The target is a gamma-butyrobetaine hydroxylase-like N-terminal domain-containing protein from Planctomycetota: MSASPIDIRALRDESRFEFVWPGGETTTLPFRFLRGRCPCANCVSENTGERLVGPEDVPADIAPVSLDTAGNYALKIGWSDNHDTGLFTWTYLKQLAHEHSQNQ

The starting binder is a nanobody, numbered straight along its chain and not by an antibody scheme: QVQLVESGGGLVQTGGSLRLSCAASGRTSSIHTIGWFRQAPGKEREFVSSILWSRRITFYANSVKGRFTISRDNAKNTVYLQMNSLKAEDTAVYYCAALLSSSANIYNDGKYDYWGQGTQVTVSS

This is the structural model for those sequences.
């Protein structure tokens, strides 16, 4: 299980988050990529595990408008499309950053 | 109730630097986010930067990215705005503001609950 980042920046003009992890590793996640990977029940079927809302369904200009932490384990993001039901664990964020960098 | 006091404004030449401070007092444990806004004469107040009170999570307006840095000193209940590479268009009254809501839009100045009185920054060419 990944430890929490030591720094999180929302870079709206570049449409991406920047995370600095313990040990100094820096990762980035585009807003649209991350929103399209929201893990909540509205975005991923609880019955089948199928993704219901993916990047193609997210507005191109999506941006975070609020951030909060859930305990020491997750980031809660309020999005400009009024979606705020997803919790993004640090482990998931790091996994997604790895997936994004390799899948380009 | 939260009180906010800005300081560090002044007159500086283009390319120069200033460091603004926002000292918070009162019920500071209720603060979720400290934001900086600015208002130039004849213009609407605009978002500059914000930082969560409890964790280093930061936001920047496009116009100041790369030039301004927001930070917090937990021991002093103070948020700083380091402003580098200043331009004439940065001339404005700078306000710090406290947002108590964890879900409100951080860019919307109408959602912020407490405001300082402002500090003038003037950038001369």

The site centers on two stretches of target strand, Ile6 to Leu11 and Val65 to Thr69. The nanobody's CDR2 pairs with the first through backbone hydrogen bonds, from its Arg56 and Thr58 to the target's Ile8 and Ala10. CDR3 meets the second at Val65, and CDR1 reaches the target's Asp68. All structures and binding effects here are computed predictions, not measurements.

Each candidate carries one substitution and is compared with the parent, the best design up to that point.

The first candidate puts Asn105→Val into CDR3 of the starting design, and it is predicted to be a much weaker binder. Asn105 rests against the target's Val65, so a hydrophobic side chain might seem a natural partner. With valine, however, the nanobody has no reliable placement on the target. Asparagine's polar amide or its backbone preferences may help shape the loop, though there are no new contacts to check that against.

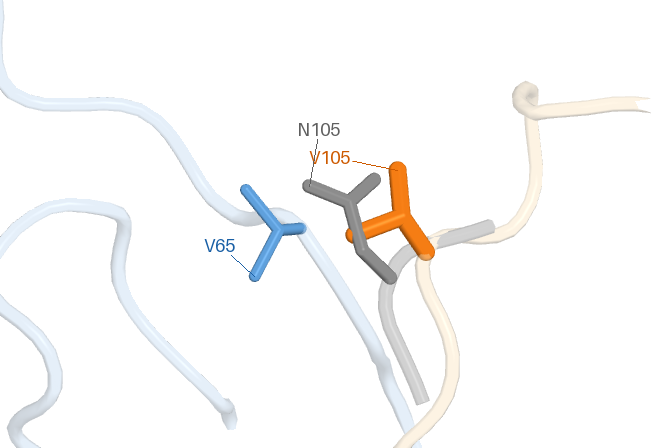
Asn105→Val beside the target's Val65, with the old side chain in gray, the new one in orange and target residues in blue. Here and below, any dashes link polar atoms that lie close in one sampled model; the discussion ignores those that don't recur across predictions.

One position back, Ala104→Glu leaves predicted affinity about where it was. The alanine only grazes the target's Val65 and Ser66, and the glutamate does the same. A longer, charged side chain can probably point into water here, with little cost or benefit. The parent stays.

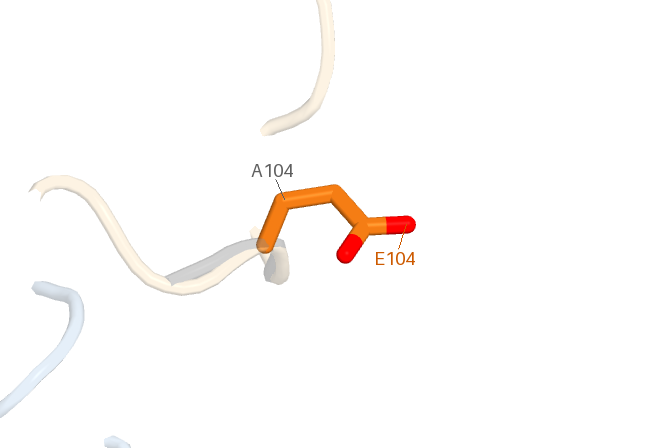
Ala104→Glu, with no target residue near enough to be drawn.

Introducing Ala104→Leu at the same spot is expected to lower binding sharply. Alanine's light touch on the target's Val65 and Ser66 gives way to a complex that cannot be modelled with confidence. Since glutamate is tolerated, size alone is an unlikely cause, and leucine's greasiness or shape is more suspect.

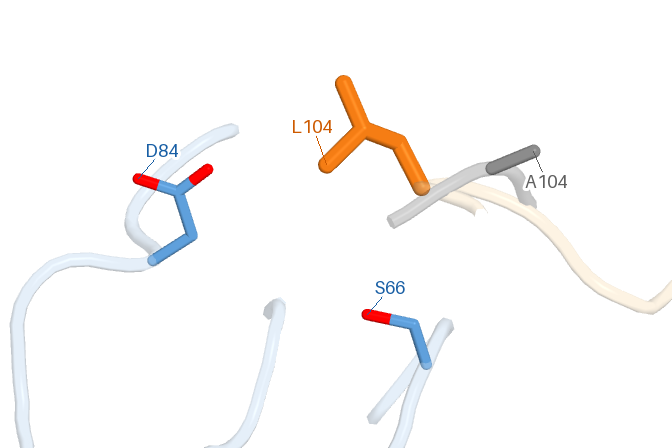
Ala104→Leu with the target's Ser66 and Asp84.

With Ala104→Val, the modelled complex weakens. Valine skims the target's Val65 and Ser66 just as alanine does, so the contacts do not explain the loss. Taken together, the variants suggest that this position dislikes branched hydrophobic side chains, perhaps because they stay exposed or disturb the loop. Ala104 is kept.

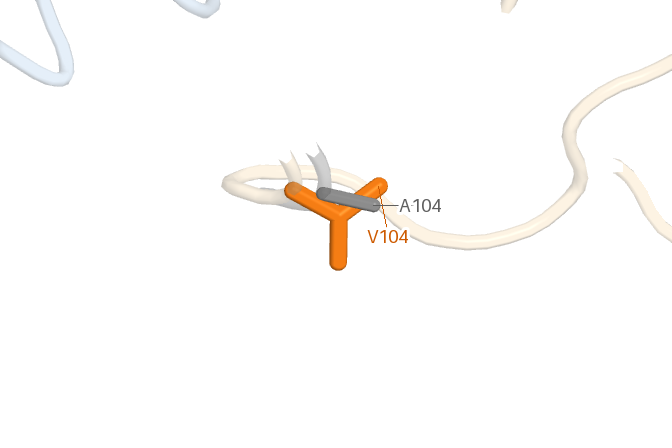
Ala104→Val, with no target residue within drawing range.

The Ile106→Val candidate, also in CDR3, is predicted to bind more strongly than the parent. Both residues make the same backbone hydrogen bond to the target's Val65. The difference appears in CDR2, where the binder's Phe59 now packs against the target's Val65 and Ser66. Trimming a methyl group may let the two loops settle more closely around this strand. This candidate becomes the parent.

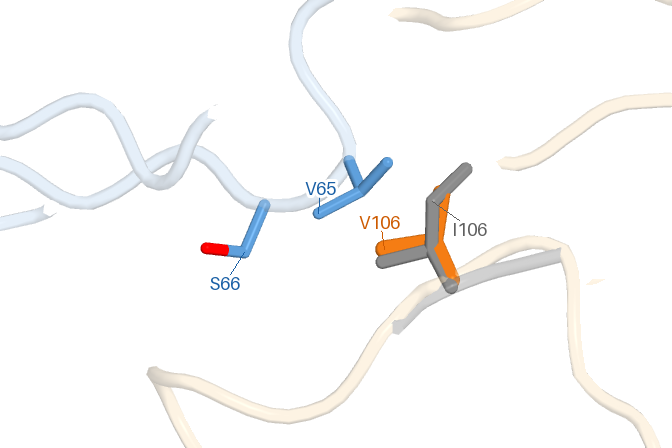
Ile106→Val with the target's Val65 and Ser66.

Built on that parent, Tyr107→Asp is the weaker binder in the prediction. The tyrosine in CDR3 lies against the target's Arg12 and Val65, whereas aspartate offers just a salt bridge to Arg12. The rest of the interface shifts too. New hydrogen bonds form to the target's Asp7 and Leu67, and the binder's Arg55 meets Trp90, but His32, Ile57 and Phe59 lose their packing on the target's Asp68, Leu67 and Val65, respectively. A matching charge seems a poor trade for a broad ring, and Tyr107 stays.

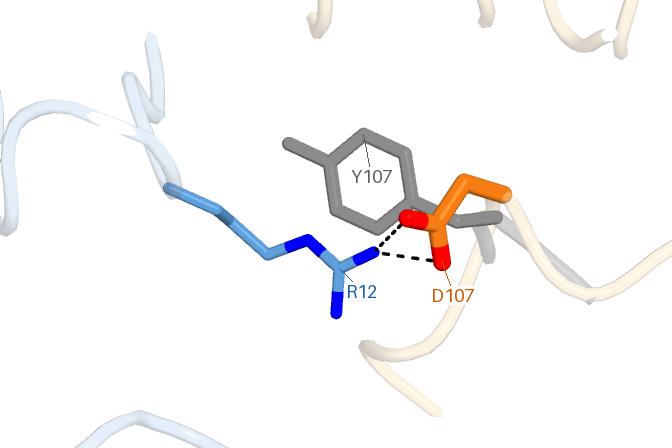
Tyr107→Asp with the target's Arg12, the old binder overlaid on the new pose.

In CDR2, the Ile57→Tyr substitution boosts computed affinity. Isoleucine packs against the target's Ile8 and Leu67. Tyrosine keeps Ile8, gives up Leu67 and reaches Asp7 and Leu75. The binder's Val106 also begins packing on the target's Val65, while a salt bridge from the binder's Lys65 to the target's Glu14 disappears. The longer aromatic side chain probably fills this largely hydrophobic patch better, and Tyr57 is carried forward alongside Val106.

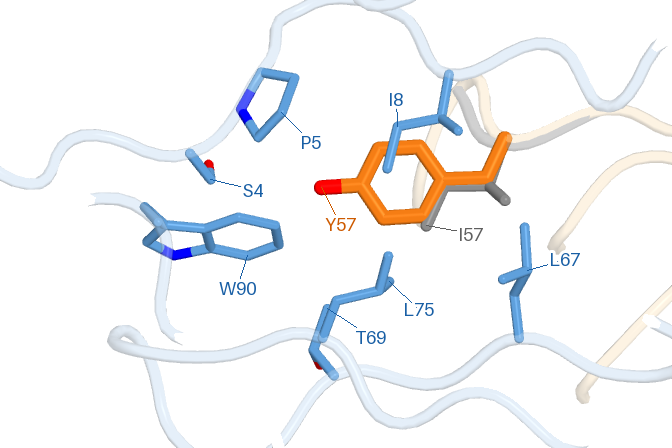
Ile57→Tyr among the target's Ser4, Pro5, Ile8, Leu67, Thr69, Leu75 and Trp90.

Introducing His32→Ile in CDR1 is predicted to reduce binding. Histidine both packs against the target's Asp68 and hydrogen bonds to it, while isoleucine makes no lasting contact with the target. The binder's Ser102 picks up a hydrogen bond to Asp68 and the Lys65 salt bridge returns, apparently without making up the loss. A carboxylate is well served by a hydrogen bond donor, which isoleucine's side chain lacks. His32 remains.

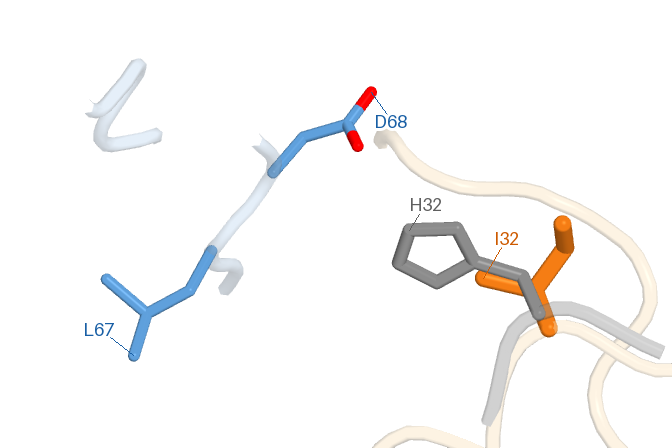
His32→Ile near the target's Leu67 and Asp68.

After Arg56→Asn in CDR2, the modelled complex holds about as well as before. Arginine forms a salt bridge with the target's Asp7, and asparagine replaces it with a neutral hydrogen bond. Packing on Asp7 and the backbone bond to Ile8 both survive, and the binder's Lys65 again pairs with the target's Glu14. A positive charge therefore looks dispensable at position 56. The parent is unchanged.

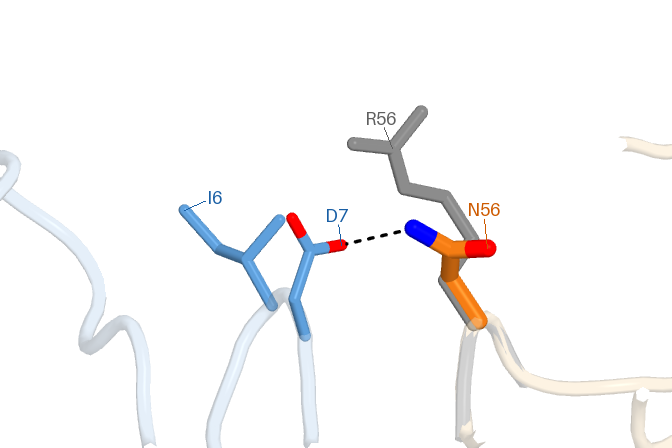
Arg56→Asn with the target's Ile6 and Asp7.

The Arg56→Lys candidate is expected to bind on par with the parent. Lysine reproduces arginine's salt bridge and packing at the target's Asp7, along with the backbone bond to Ile8, and the Lys65 salt bridge reappears here too. What the residues tried at position 56 share is backbone pairing and a polar group for Asp7, which may be all it needs. Arg56 stays.

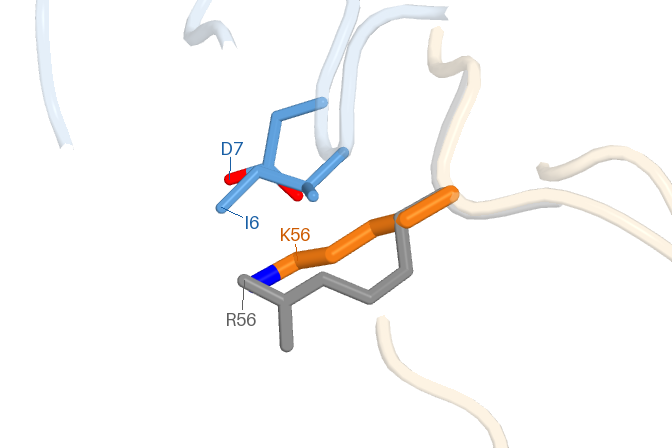
Arg56→Lys with the target's Ile6 and Asp7.

Ser103→Thr takes the same parent back to CDR3, and its predicted binding is neither stronger nor weaker. Serine brushes the target's Ser66, and threonine brushes Ser66 and Lys76. The hydroxyl is preserved and the added methyl group finds no firm packing, as might be expected at the rim of an interface. The substitution is not kept.

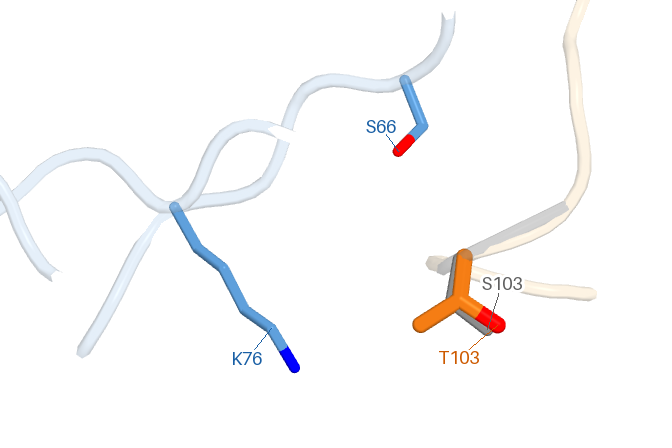
Ser103→Thr with the target's Ser66 and Lys76.

The Arg55→Asn substitution in CDR2 compromises predicted affinity. Arg55, which lay against the target's Thr69 in the starting design, hydrogen bonds to Ser4 in the current parent. The shorter asparagine loses that bond and only just reaches Thr69. Elsewhere, the binder's Tyr57 gains packing on the target's Trp90, and the binder's Lys65 gains contacts with Leu11 and Glu14, but these do not seem to compensate. Arginine's reach may be what matters, and it is retained.

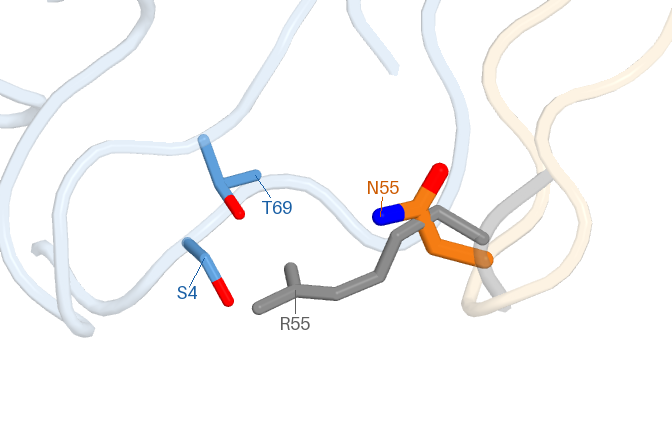
Arg55→Asn with the target's Ser4 and Thr69.

Introducing Phe59→Leu, further along CDR2, raises binding in the prediction. Phenylalanine packs on the target's Ala10, Pro64, Val65, Ser66 and Leu67, and leucine keeps all of these but Ser66. Its neighbors gain ground, with the binder's Tyr57 now packing on the target's Pro5 and Trp90, and Tyr60 on Arg9. In exchange, the binder's Asn62 loses a hydrogen bond to the backbone of the target's Asp13, and Ser102 stops packing on Asp68. A smaller hydrophobic side chain plausibly covers the same nonpolar surface while letting CDR2 sit more snugly. Leu59 joins Tyr57 and Val106 in the new parent.

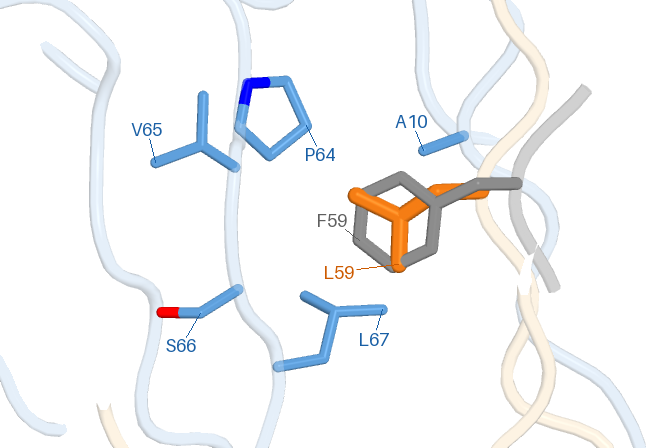
Phe59→Leu with the target's Ala10, Pro64, Val65, Ser66 and Leu67.

With Ser102→Ile in CDR3, the modelled complex weakens greatly. The serine now makes only glancing contact with the target's Leu67 and Asp68, and isoleucine only with Asp68. The binder's Val106 also loses its packing on the target's Val65. These changes are modest for so large a drop, but a bulky nonpolar group next to a carboxylate could push the loop out of position. Ser102 stays.

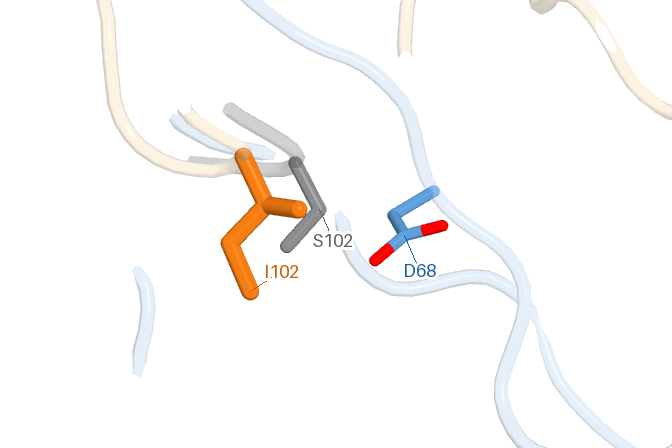
Ser102→Ile beside the target's Asp68.

The Asn105→Leu candidate is expected to bind far more weakly than the parent. Asparagine still packs on the target's Val65, but with leucine no dependable arrangement of the complex emerges. Leucine is close to asparagine in size and shape, and the result echoes that of valine on the starting design. Both point to a preference for asparagine's polarity or conformation, and it is left in place.

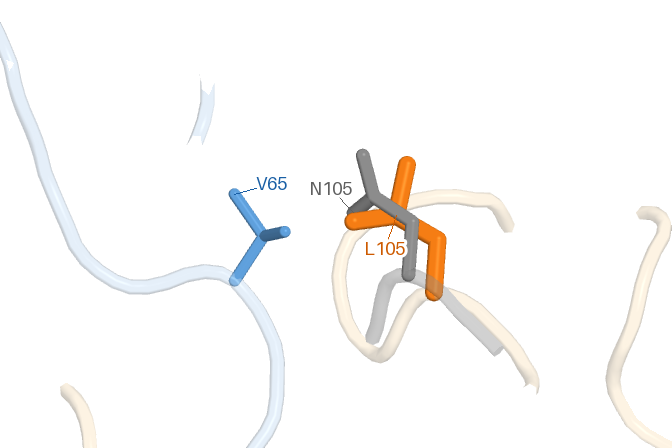
Asn105→Leu with the target's Val65, the variant overlaid on the earlier design's pose.

Leu52→Phe changes CDR2 of the same parent and gives a much weaker predicted binder. Leucine makes only faint contact with the target's Leu67, while phenylalanine packs on both Leu67 and Asp68. The binder's Ser102 also gains packing and a hydrogen bond at Asp68. Tyr57, however, loses its hold on the target's Pro5, Leu75 and Trp90. The larger ring may prop CDR2 away from that patch, so its local gains come at a neighbor's expense. Leu52 is kept.

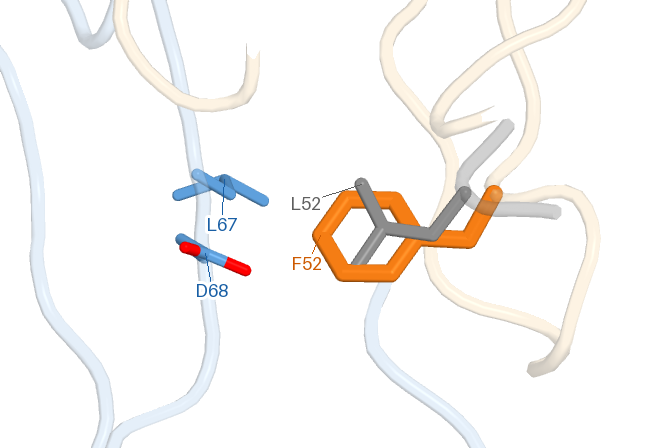
Leu52→Phe with the target's Leu67 and Asp68.

The best design overall combines Ile57→Tyr, Phe59→Leu and Ile106→Val. Its interface is modelled with confidence, and it is predicted to bind far better than the starting nanobody: QVQLVESGGGLVQTGGSLRLSCAASGRTSSIHTIGWFRQAPGKEREFVSSILWSRRYTLYANSVKGRFTISRDNAKNTVYLQMNSLKAEDTAVYYCAALLSSSANVYNDGKYDYWGQGTQVTVSS

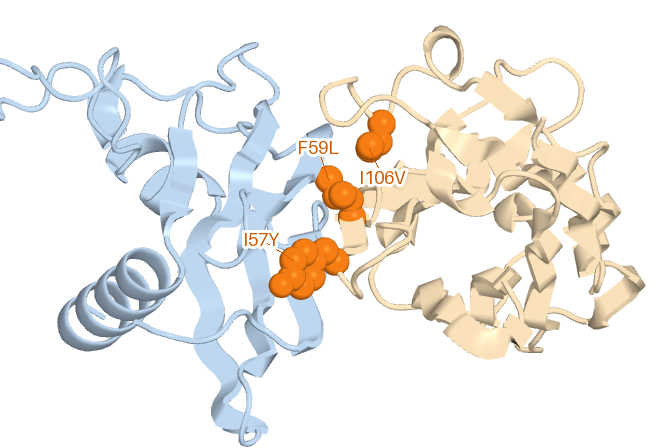
The whole final complex, with the target in pale blue, the binder in pale orange and side chains that differ from the start as orange spheres.

For this target, the predictions favor a binder that pairs backbone with backbone. Binder positions 56, 58 and 60 run along the target's Ile8, Ala10 and Arg12, and position 106 bonds to Val65. Around that frame, they favor fitted hydrophobic packing: tyrosine at 57 to reach the target's Pro5, Ile8, Leu75 and Trp90, leucine at 59 against Ala10, Pro64, Val65 and Leu67, a compact valine at 106, and tyrosine at 107 across Arg12 and Val65.

The target's polar groups appear best met by histidine at binder position 32 for Asp68 and a long arginine at 55 for Ser4. Position 56, facing Asp7, accepts arginine, lysine or asparagine, and 103 takes serine or threonine. The predictions argue against branched hydrophobic residues at 102, 104 and 105 in CDR3, against trading the ring at 107 for a salt bridge, and against extra bulk at 52 that adds contacts of its own while costing Tyr57 its packing.